# An antibody Fv against glutaredoxin

The target is glutaredoxin from Pentapetalae: MGTDVKLRADSAIDRLVKENKVVAFIKGSRSAPLCGFSQRVVGILENQGVDYESVDVLDEGYNSGLRETLKKYSNWPTFPQIFVNGELLGGFDILSSMQEKGELSSLSKK

The starting Fv, numbered sequentially along each chain: VH: QVQLQQSGPELVKPGASVKISCKASGYIFIAFFMSWVKQRPGEGPEWIGRIYPYNGDTSSTGKFKDKATLTADKSSNTAYIHLSSLTSEDSAVYFCARDSPTHGLTYWGQGTTLTVSS VL: DIQMTQSPASLSASVGEAVTITCRLSENVGRGLAWYQQKQGKSPQLLVYRASNLKEGVPSRFSGSGSGTQFSLKINSLQPEDFGTYYCQHISRTPLTFGGGTKLEIK

Computed backbone of the complex, before any changes:
Amino acid sequence: MGTDVKLRADSAIDRLVKENKVVAFIKGSRSAPLCGFSQRVVGILENQGVDYESVDVLDEGYNSGLRETLKKYSNWPTFPQIFVNGELLGGFDILSSMQEKGELSSLSKK
Amino acid sequence: QVQLQQSGPELVKPGASVKISCKASGYIFIAFFMSWVKQRPGEGPEWIGRIYPYNGDTSSTGKFKDKATLTADKSSNTAYIHLSSLTSEDSAVYFCARDSPTHGLTYWGQGTTLTVSS
Amino acid sequence: DIQMTQSPASLSASVGEAVTITCRLSENVGRGLAWYQQKQGKSPQLLVYRASNLKEGVPSRFSGSGSGTQFSLKINSLQPEDFGTYYCQHISRTPLTFGGGTKLEIK
């Protein structure tokens, strides 16, 4: 069972993605996603029972500027962004393709 | 555990074409770009381009645009580089490498030596 | 295309010494720079990503630093297995060009 995480700095992104096997940067929280793609990603991860940390990139109180920082950090322009073992895996489209091919179990091991 | 296994060495005549393969295992093939790198003897590596196996999108260095075509087969987890109209300038070792936007070229194939000889 | 100037082009040093290799870029890439080691007859291997993060398994005697247009790779207390050629590469936008290399030889 993962948690919602609050971030304020670029160096904290490095630490979070290195220290947690799966990190999901989403719009909204895991209990209340704020966009359709974030909601579908959360649904996939929860249904598979993946242990992941979530970060709300729209939380300007705790994560001010995080969305733009992450785009530069990951070289990826859209959200959600899913990191696995410190590397960007992709967003909803990649997770959906993995689900269709029966590959989601790789997110639960290691 | 991540492995990139390239096809064997090629000896070809000028003007011919060649296709080099790179079979990936140990990771989610469609999730990462695959880069191709050329290295002539005594020279540094030169980035050719990369492909996103998820959707087939490619980008390449301009000098290779008409020389190299990158493809990927999602069903066999294999990436390919097709080199056309070969000349002696194309004699080199060609590498595939898993390309992570955050980490660079994280795992490399063993290389494929191409010799173009008249 | 981002031009990459790597210096020195070659370097001789003794086991136990420290060396520094630099990479200068014509454009700002933030922290989007990687360092590779290539031993004779082998594929390059990633050492450092995002300017200062060591790839898993890389010895702590290696360290990277810098941002923007100037970057350094430092090797403390050189070991015999450290000789070879070192390359920088930017990863911020295509084409993902490499530096010209630094050949590190043992005295």

None of these binders was made or assayed; all structures and binding effects are computed predictions.

## The light framework and heavy loops

Trial 1. Light Tyr49, in the framework, grazes target Lys18. Is binding impaired by light Y49D?

Prediction: Yes, severely. The variant has no reliable modelled placement. Aspartate removes an aromatic ring and may be repelled by target Asp14.

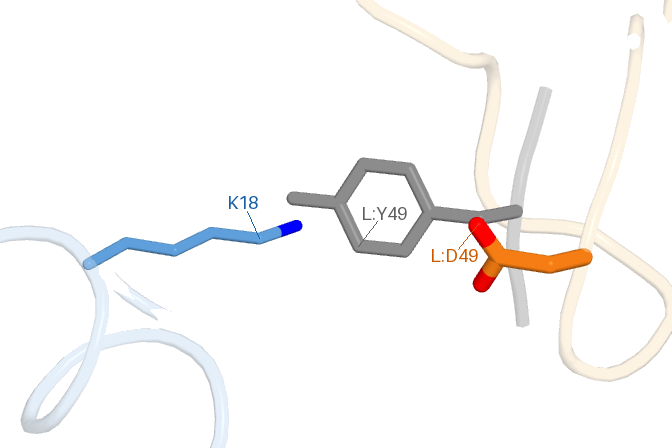
Light Y49D near target Lys18, with the old side chain gray, the new one orange and the target blue. Here and below, any dashes link polar atoms that lie close in one sampled model; some don't hold up in repeat predictions, and the text doesn't count them.

Trial 2. Heavy Arg98 forms a salt bridge with target Glu87, heavy Ser100 hydrogen-bonds to it, and heavy Thr106 brushes it. With heavy R98S/S100D/T106Q, does the binder become less sticky?

Prediction: Yes, far less sticky, with no dependable binding geometry. Removing a positive charge and adding a negative one beside a glutamate probably hurts, though the mutations' effects cannot be separated.

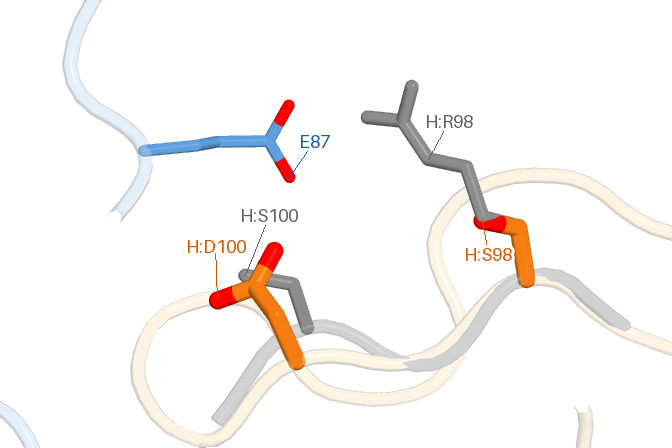
Heavy S100D and R98S beside target Glu87, overlaid on the earlier design's pose.

Trial 3. Heavy Tyr54, in CDR-H2, rests against target Asp93 and Ile94. Is heavy Y54L affinity-enhancing, affinity-reducing or affinity-neutral?

Prediction: Roughly affinity-neutral, and not kept. Leucine touches the same residues, suggesting that nonpolar bulk suffices. Elsewhere, heavy Ala31 gains contact with target Ile94, while heavy Thr102 loses target Tyr73.

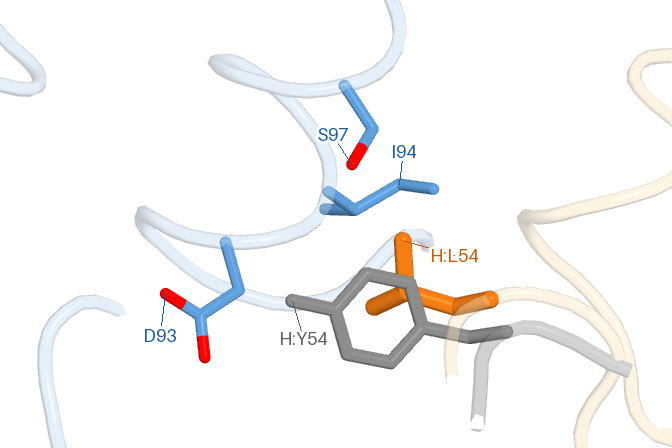
Heavy Y54L with target Asp93, Ile94 and Ser97.

Trial 4. Heavy His103, in CDR-H3, lies against target Glu87. Would heavy H103S bind more weakly or more strongly than the running best, still the starting design?

Prediction: Much more weakly, most likely. The new contacts are uncertain, but serine may be too small to cover this target strand.

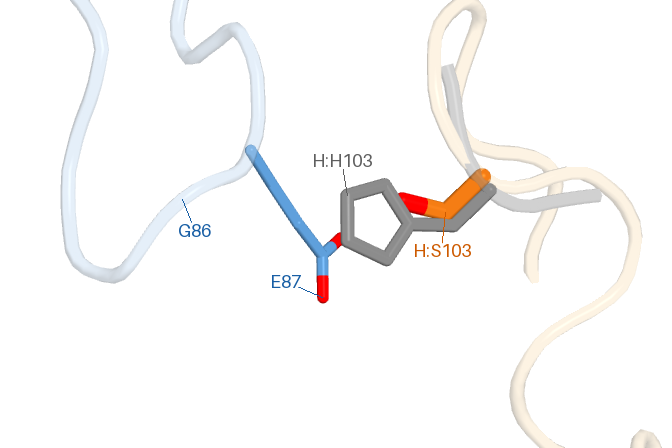
Heavy H103S with target Gly86 and Glu87.

## CDR-H3 and CDR-L3

Trial 5. Heavy Pro101 only just reaches target Ser74 and Asn75. Is binding impaired by heavy P101S?

Prediction: Not at all; it is enhanced, and this becomes the running best. Serine hydrogen-bonds to the backbone of target Ser74, while its own backbone bonds to target Asn75. It offers a hydroxyl and a backbone NH, both absent in proline, which probably suit this polar helix end.

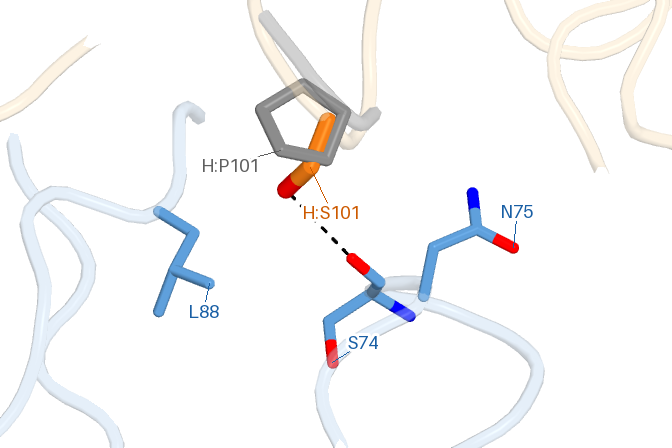
Heavy P101S with target Ser74, Asn75 and Leu88.

Trial 6. Heavy Thr106 skims target Glu87. Would heavy T106G weaken or strengthen binding?

Prediction: Probably neither, so threonine stays. Glycine makes no lasting target contact, and there was apparently little to lose.

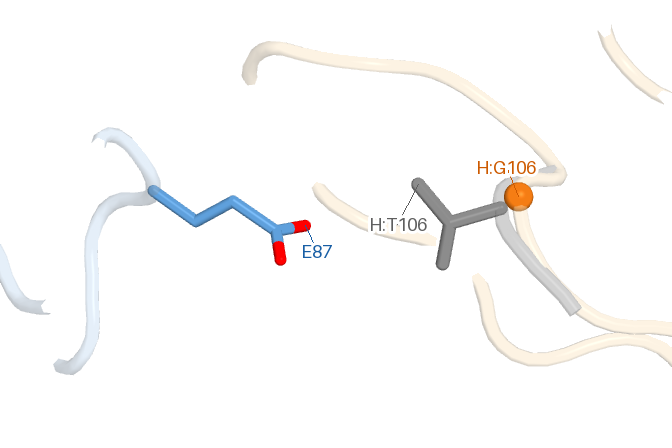
Heavy T106G near target Glu87.

Trial 7. Heavy Ser101 hydrogen-bonds to target Ser74 and Asn75. Does heavy S101L make the binder less sticky?

Prediction: Yes, less sticky. Leucine keeps the backbone bond to target Asn75 and leans on target Trp76, while light Arg50 gains a salt bridge to target Asp14. These additions apparently cannot replace the hydroxyl's bond to target Ser74.

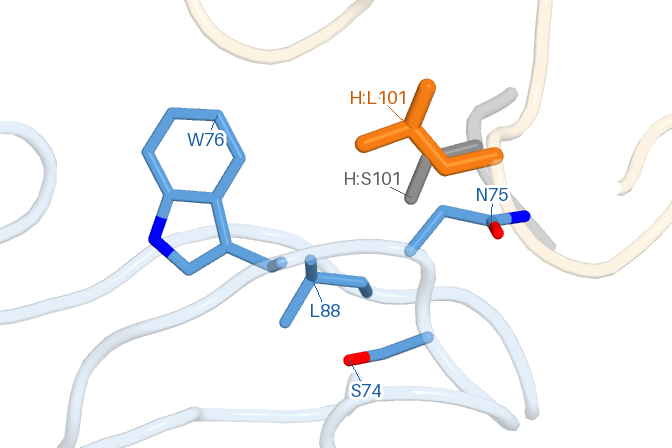
Heavy S101L with target Ser74, Asn75, Trp76 and Leu88.

Trial 8. Light Ser92, in CDR-L3, has glancing contact with target Asn75. Is light S92G affinity-enhancing, affinity-reducing or affinity-neutral?

Prediction: About neutral, and not carried forward. Glycine makes similarly marginal contact, so the serine side chain probably contributes little.

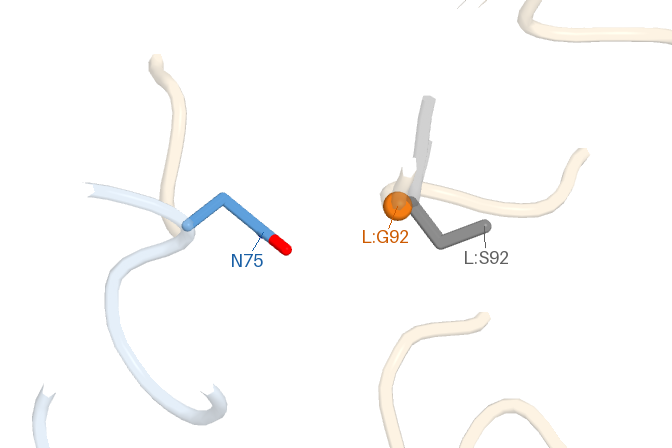
Light S92G near target Asn75.

## The target's acidic patches

Trial 9. Heavy Tyr54 contacts target Asp93 and Ile94; heavy Arg98 pairs with target Glu87, which heavy Thr106 grazes. Would heavy Y54D/R98F/T106E bind more weakly or more strongly than the running best?

Prediction: Far more weakly, most likely, and no trustworthy arrangement emerges. Together the mutations remove a salt-bridge partner and put carboxylates near acidic target residues, which suggests repulsion.

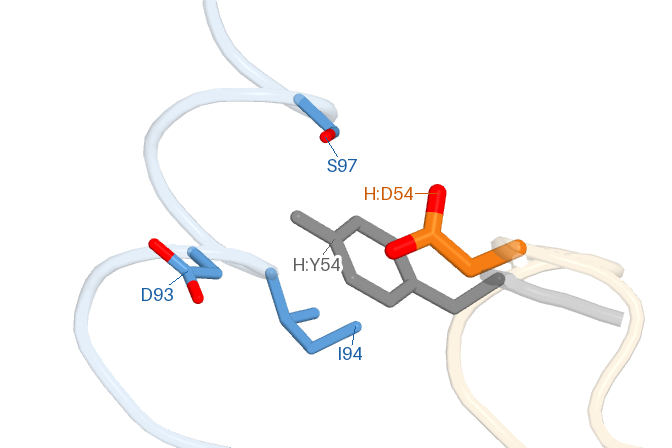
Heavy Y54D with target Asp93, Ile94 and Ser97, overlaid on the earlier design's pose.

Trial 10. Heavy Tyr54 still rests on target Asp93 and Ile94. Is binding impaired by heavy Y54D alone?

Prediction: Yes, severely, and the docking is again uncertain. Since leucine is tolerated, the likely trouble is lost nonpolar bulk and a negative charge beside target Asp93.

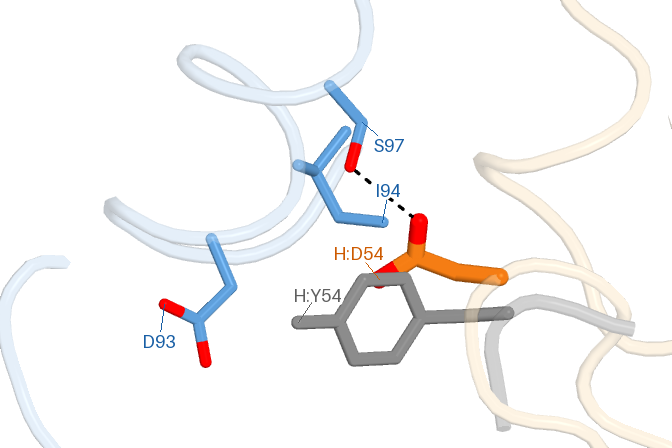
Heavy Y54D with target Asp93, Ile94 and Ser97.

Trial 11. Heavy Ser100 hydrogen-bonds to target Glu87. With heavy S100I, does the binder become less sticky?

Prediction: Yes, much less sticky. The complex cannot be modelled with confidence. Isoleucine lacks the hydroxyl, and its branched side chain may crowd a space suited to a small residue.

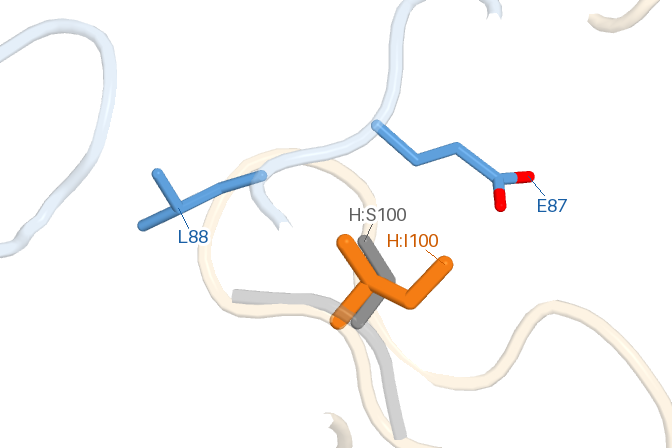
Heavy S100I with target Glu87 and Leu88.

Trial 12. Light Arg50, in CDR-L2, forms a salt bridge with target Asp10 and lies against target Tyr73, bonding to its backbone. Is light R50W affinity-enhancing, affinity-reducing or affinity-neutral?

Prediction: Affinity-reducing. Tryptophan nestles against target Lys72 and Tyr73 but makes neither polar interaction, which probably explains the decline. Hydrogen bonds from heavy Ser101 to target Asn75 and from light Asn53 to target Lys18 also disappear.

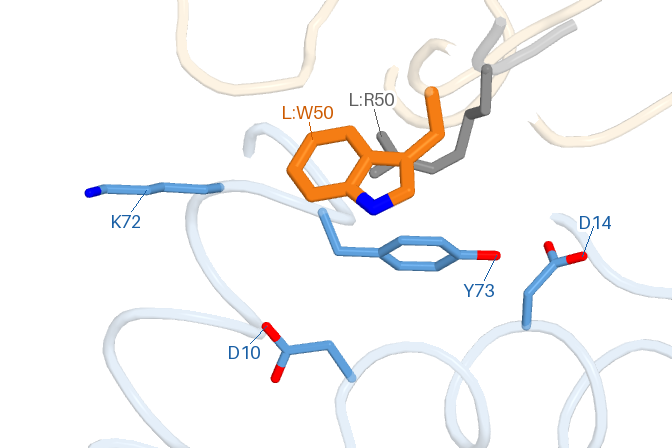
Light R50W with target Asp10, Asp14, Lys72 and Tyr73.

Trial 13. Heavy Arg98 holds a salt bridge to target Glu87. Would heavy R98K bind more weakly or more strongly?

Prediction: More strongly, most likely, and it joins heavy P101S in the running best. Lysine keeps the bridge, heavy Phe32 gains contact with target Leu89, and light Arg50 gains a bridge to target Asp14. The smaller cation may let neighbouring loops settle better.

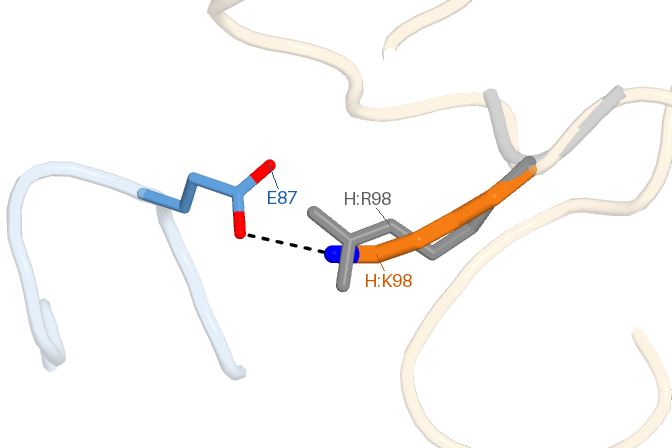
Heavy R98K beside target Glu87.

## CDR-H3 and the light loops

Trial 14. Heavy Ser101 bonds to target Ser74 and Asn75. Is binding impaired by heavy S101I?

Prediction: Yes, greatly. Isoleucine presses against target Asn75 and Trp76 but loses both hydrogen bonds. Branching close to the backbone may disrupt the bond that leucine preserves.

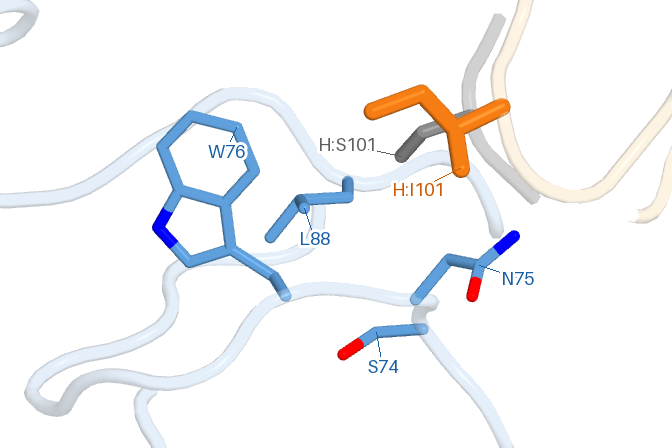
Heavy S101I with target Ser74, Asn75, Trp76 and Leu88.

Trial 15. Heavy His103 rests on target Glu87, heavy Thr106 brushes it, and light Asn53 hydrogen-bonds to target Asp14 and Lys18. Does heavy H103I/T106N with light N53F make the binder less sticky?

Prediction: No, stickier, and all three enter the running best. Heavy Ile103 keeps the packing against target Glu87, heavy Asn106 hydrogen-bonds to that glutamate, and light Phe53 covers target Asp10, Ser11 and Asp14.

Elsewhere, heavy Thr102 gains contact with target Tyr73, light Arg31 bridges to target Asp10, and light Tyr49 bonds to target Asp14. Lost are the links from heavy Ser100 to target Glu87, heavy Ser101 to target Asn75, and light Arg50 to target Asp14. Broader packing and new bonds may outweigh these losses, but no single mutation can take the credit.

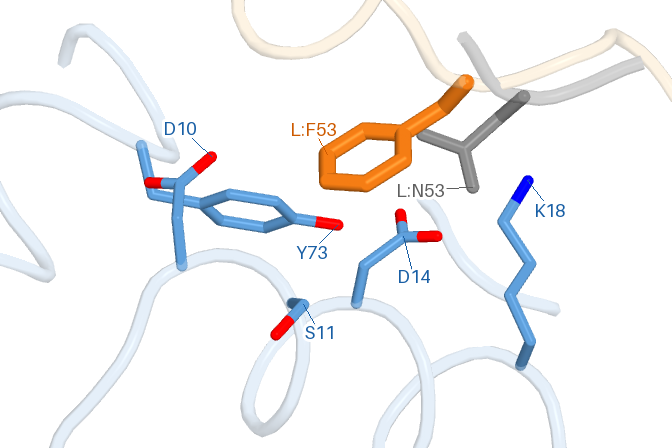
Light N53F with target Asp10, Ser11, Asp14, Lys18 and Tyr73.

Trial 16. Light Arg31 and Arg50 both form salt bridges with target Asp10, and the latter also contacts target Lys72 and Tyr73. Light Phe53 covers target Asp10, Ser11 and Asp14. Is light R31N/R50K/F53M affinity-enhancing, affinity-reducing or affinity-neutral?

Prediction: Affinity-reducing. Light Asn31 hydrogen-bonds to target Asp10, light Lys50 touches target Tyr73 and bonds to its backbone, and light Met53 reaches both aspartates but misses target Ser11. Although heavy Ser100 regains its bond to target Glu87, the lost salt bridges and reduced packing plausibly cost more.

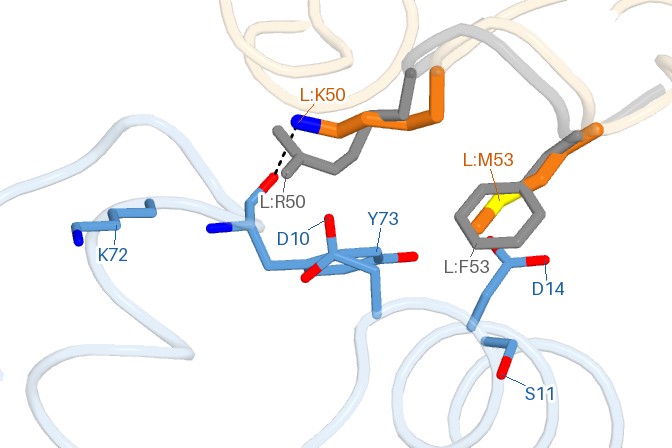
Light F53M and R50K with target Asp10, Ser11, Asp14, Lys72 and Tyr73.

Trial 17. Heavy Asn106 hydrogen-bonds to target Glu87. Would heavy N106Y bind more weakly or more strongly than the running best?

Prediction: Much more weakly, most likely. Tyrosine merely lies against the glutamate, which bonds to heavy Ser100 instead. Given the earlier tolerance of glycine, crowding may matter, but the contacts do not explain so large a drop.

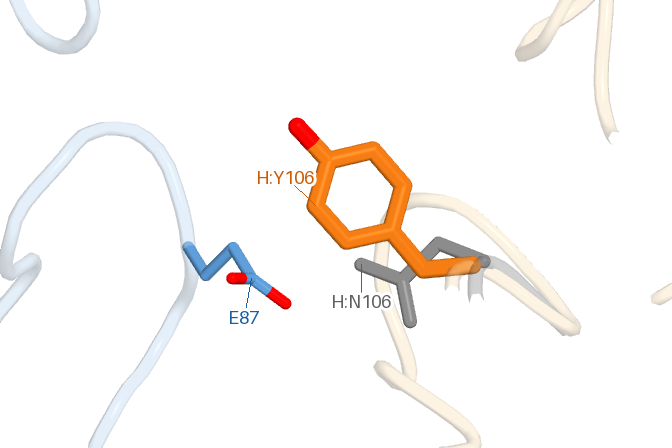
Heavy N106Y beside target Glu87.

## The whole interface

The overall best, from trial 15, carries heavy R98K/P101S/H103I/T106N and light N53F. Its interface is confidently modelled, and it is predicted to bind far better than the start.

Its sequence: VH: QVQLQQSGPELVKPGASVKISCKASGYIFIAFFMSWVKQRPGEGPEWIGRIYPYNGDTSSTGKFKDKATLTADKSSNTAYIHLSSLTSEDSAVYFCAKDSSTIGLNYWGQGTTLTVSS VL: DIQMTQSPASLSASVGEAVTITCRLSENVGRGLAWYQQKQGKSPQLLVYRASFLKEGVPSRFSGSGSGTQFSLKINSLQPEDFGTYYCQHISRTPLTFGGGTKLEIK

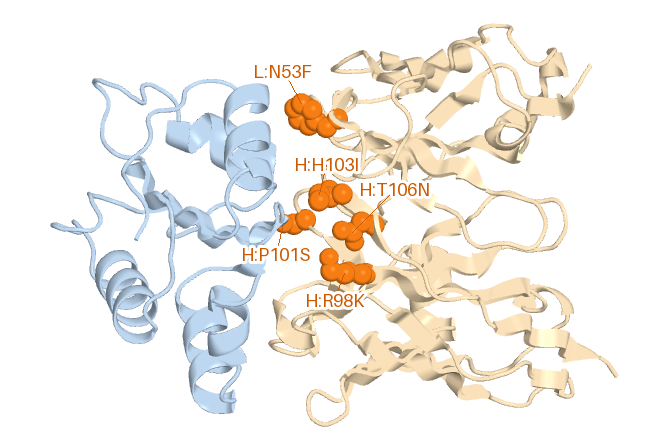
The final complex, with the target pale blue, the binder pale orange and side chains that differ from the start as orange spheres.

The predictions favor surrounding target Glu87 with a cation at heavy 98, preferably lysine, a small serine at heavy 100, bulk at heavy 103 and a compact hydrogen-bond donor at heavy 106. At heavy 101, they favor serine, which bonds to the backbone of target Ser74.

Nonpolar residues at heavy 28, 30 to 33, 52 and 54 cover target Trp76, Leu89, Ile94 and Met98. Of these, only heavy 54 is varied, and it accepts tyrosine or leucine. Along the target helix bearing Asp10 and Asp14, the favored combination is arginine at light 31 and 50 with aromatic rings at light 49 and 53.

The predictions argue against carboxylates facing the acidic patches, giving up the salt-bridging cations, shrinking heavy 103 to serine, and placing bulky side chains at heavy 100, 101 or 106.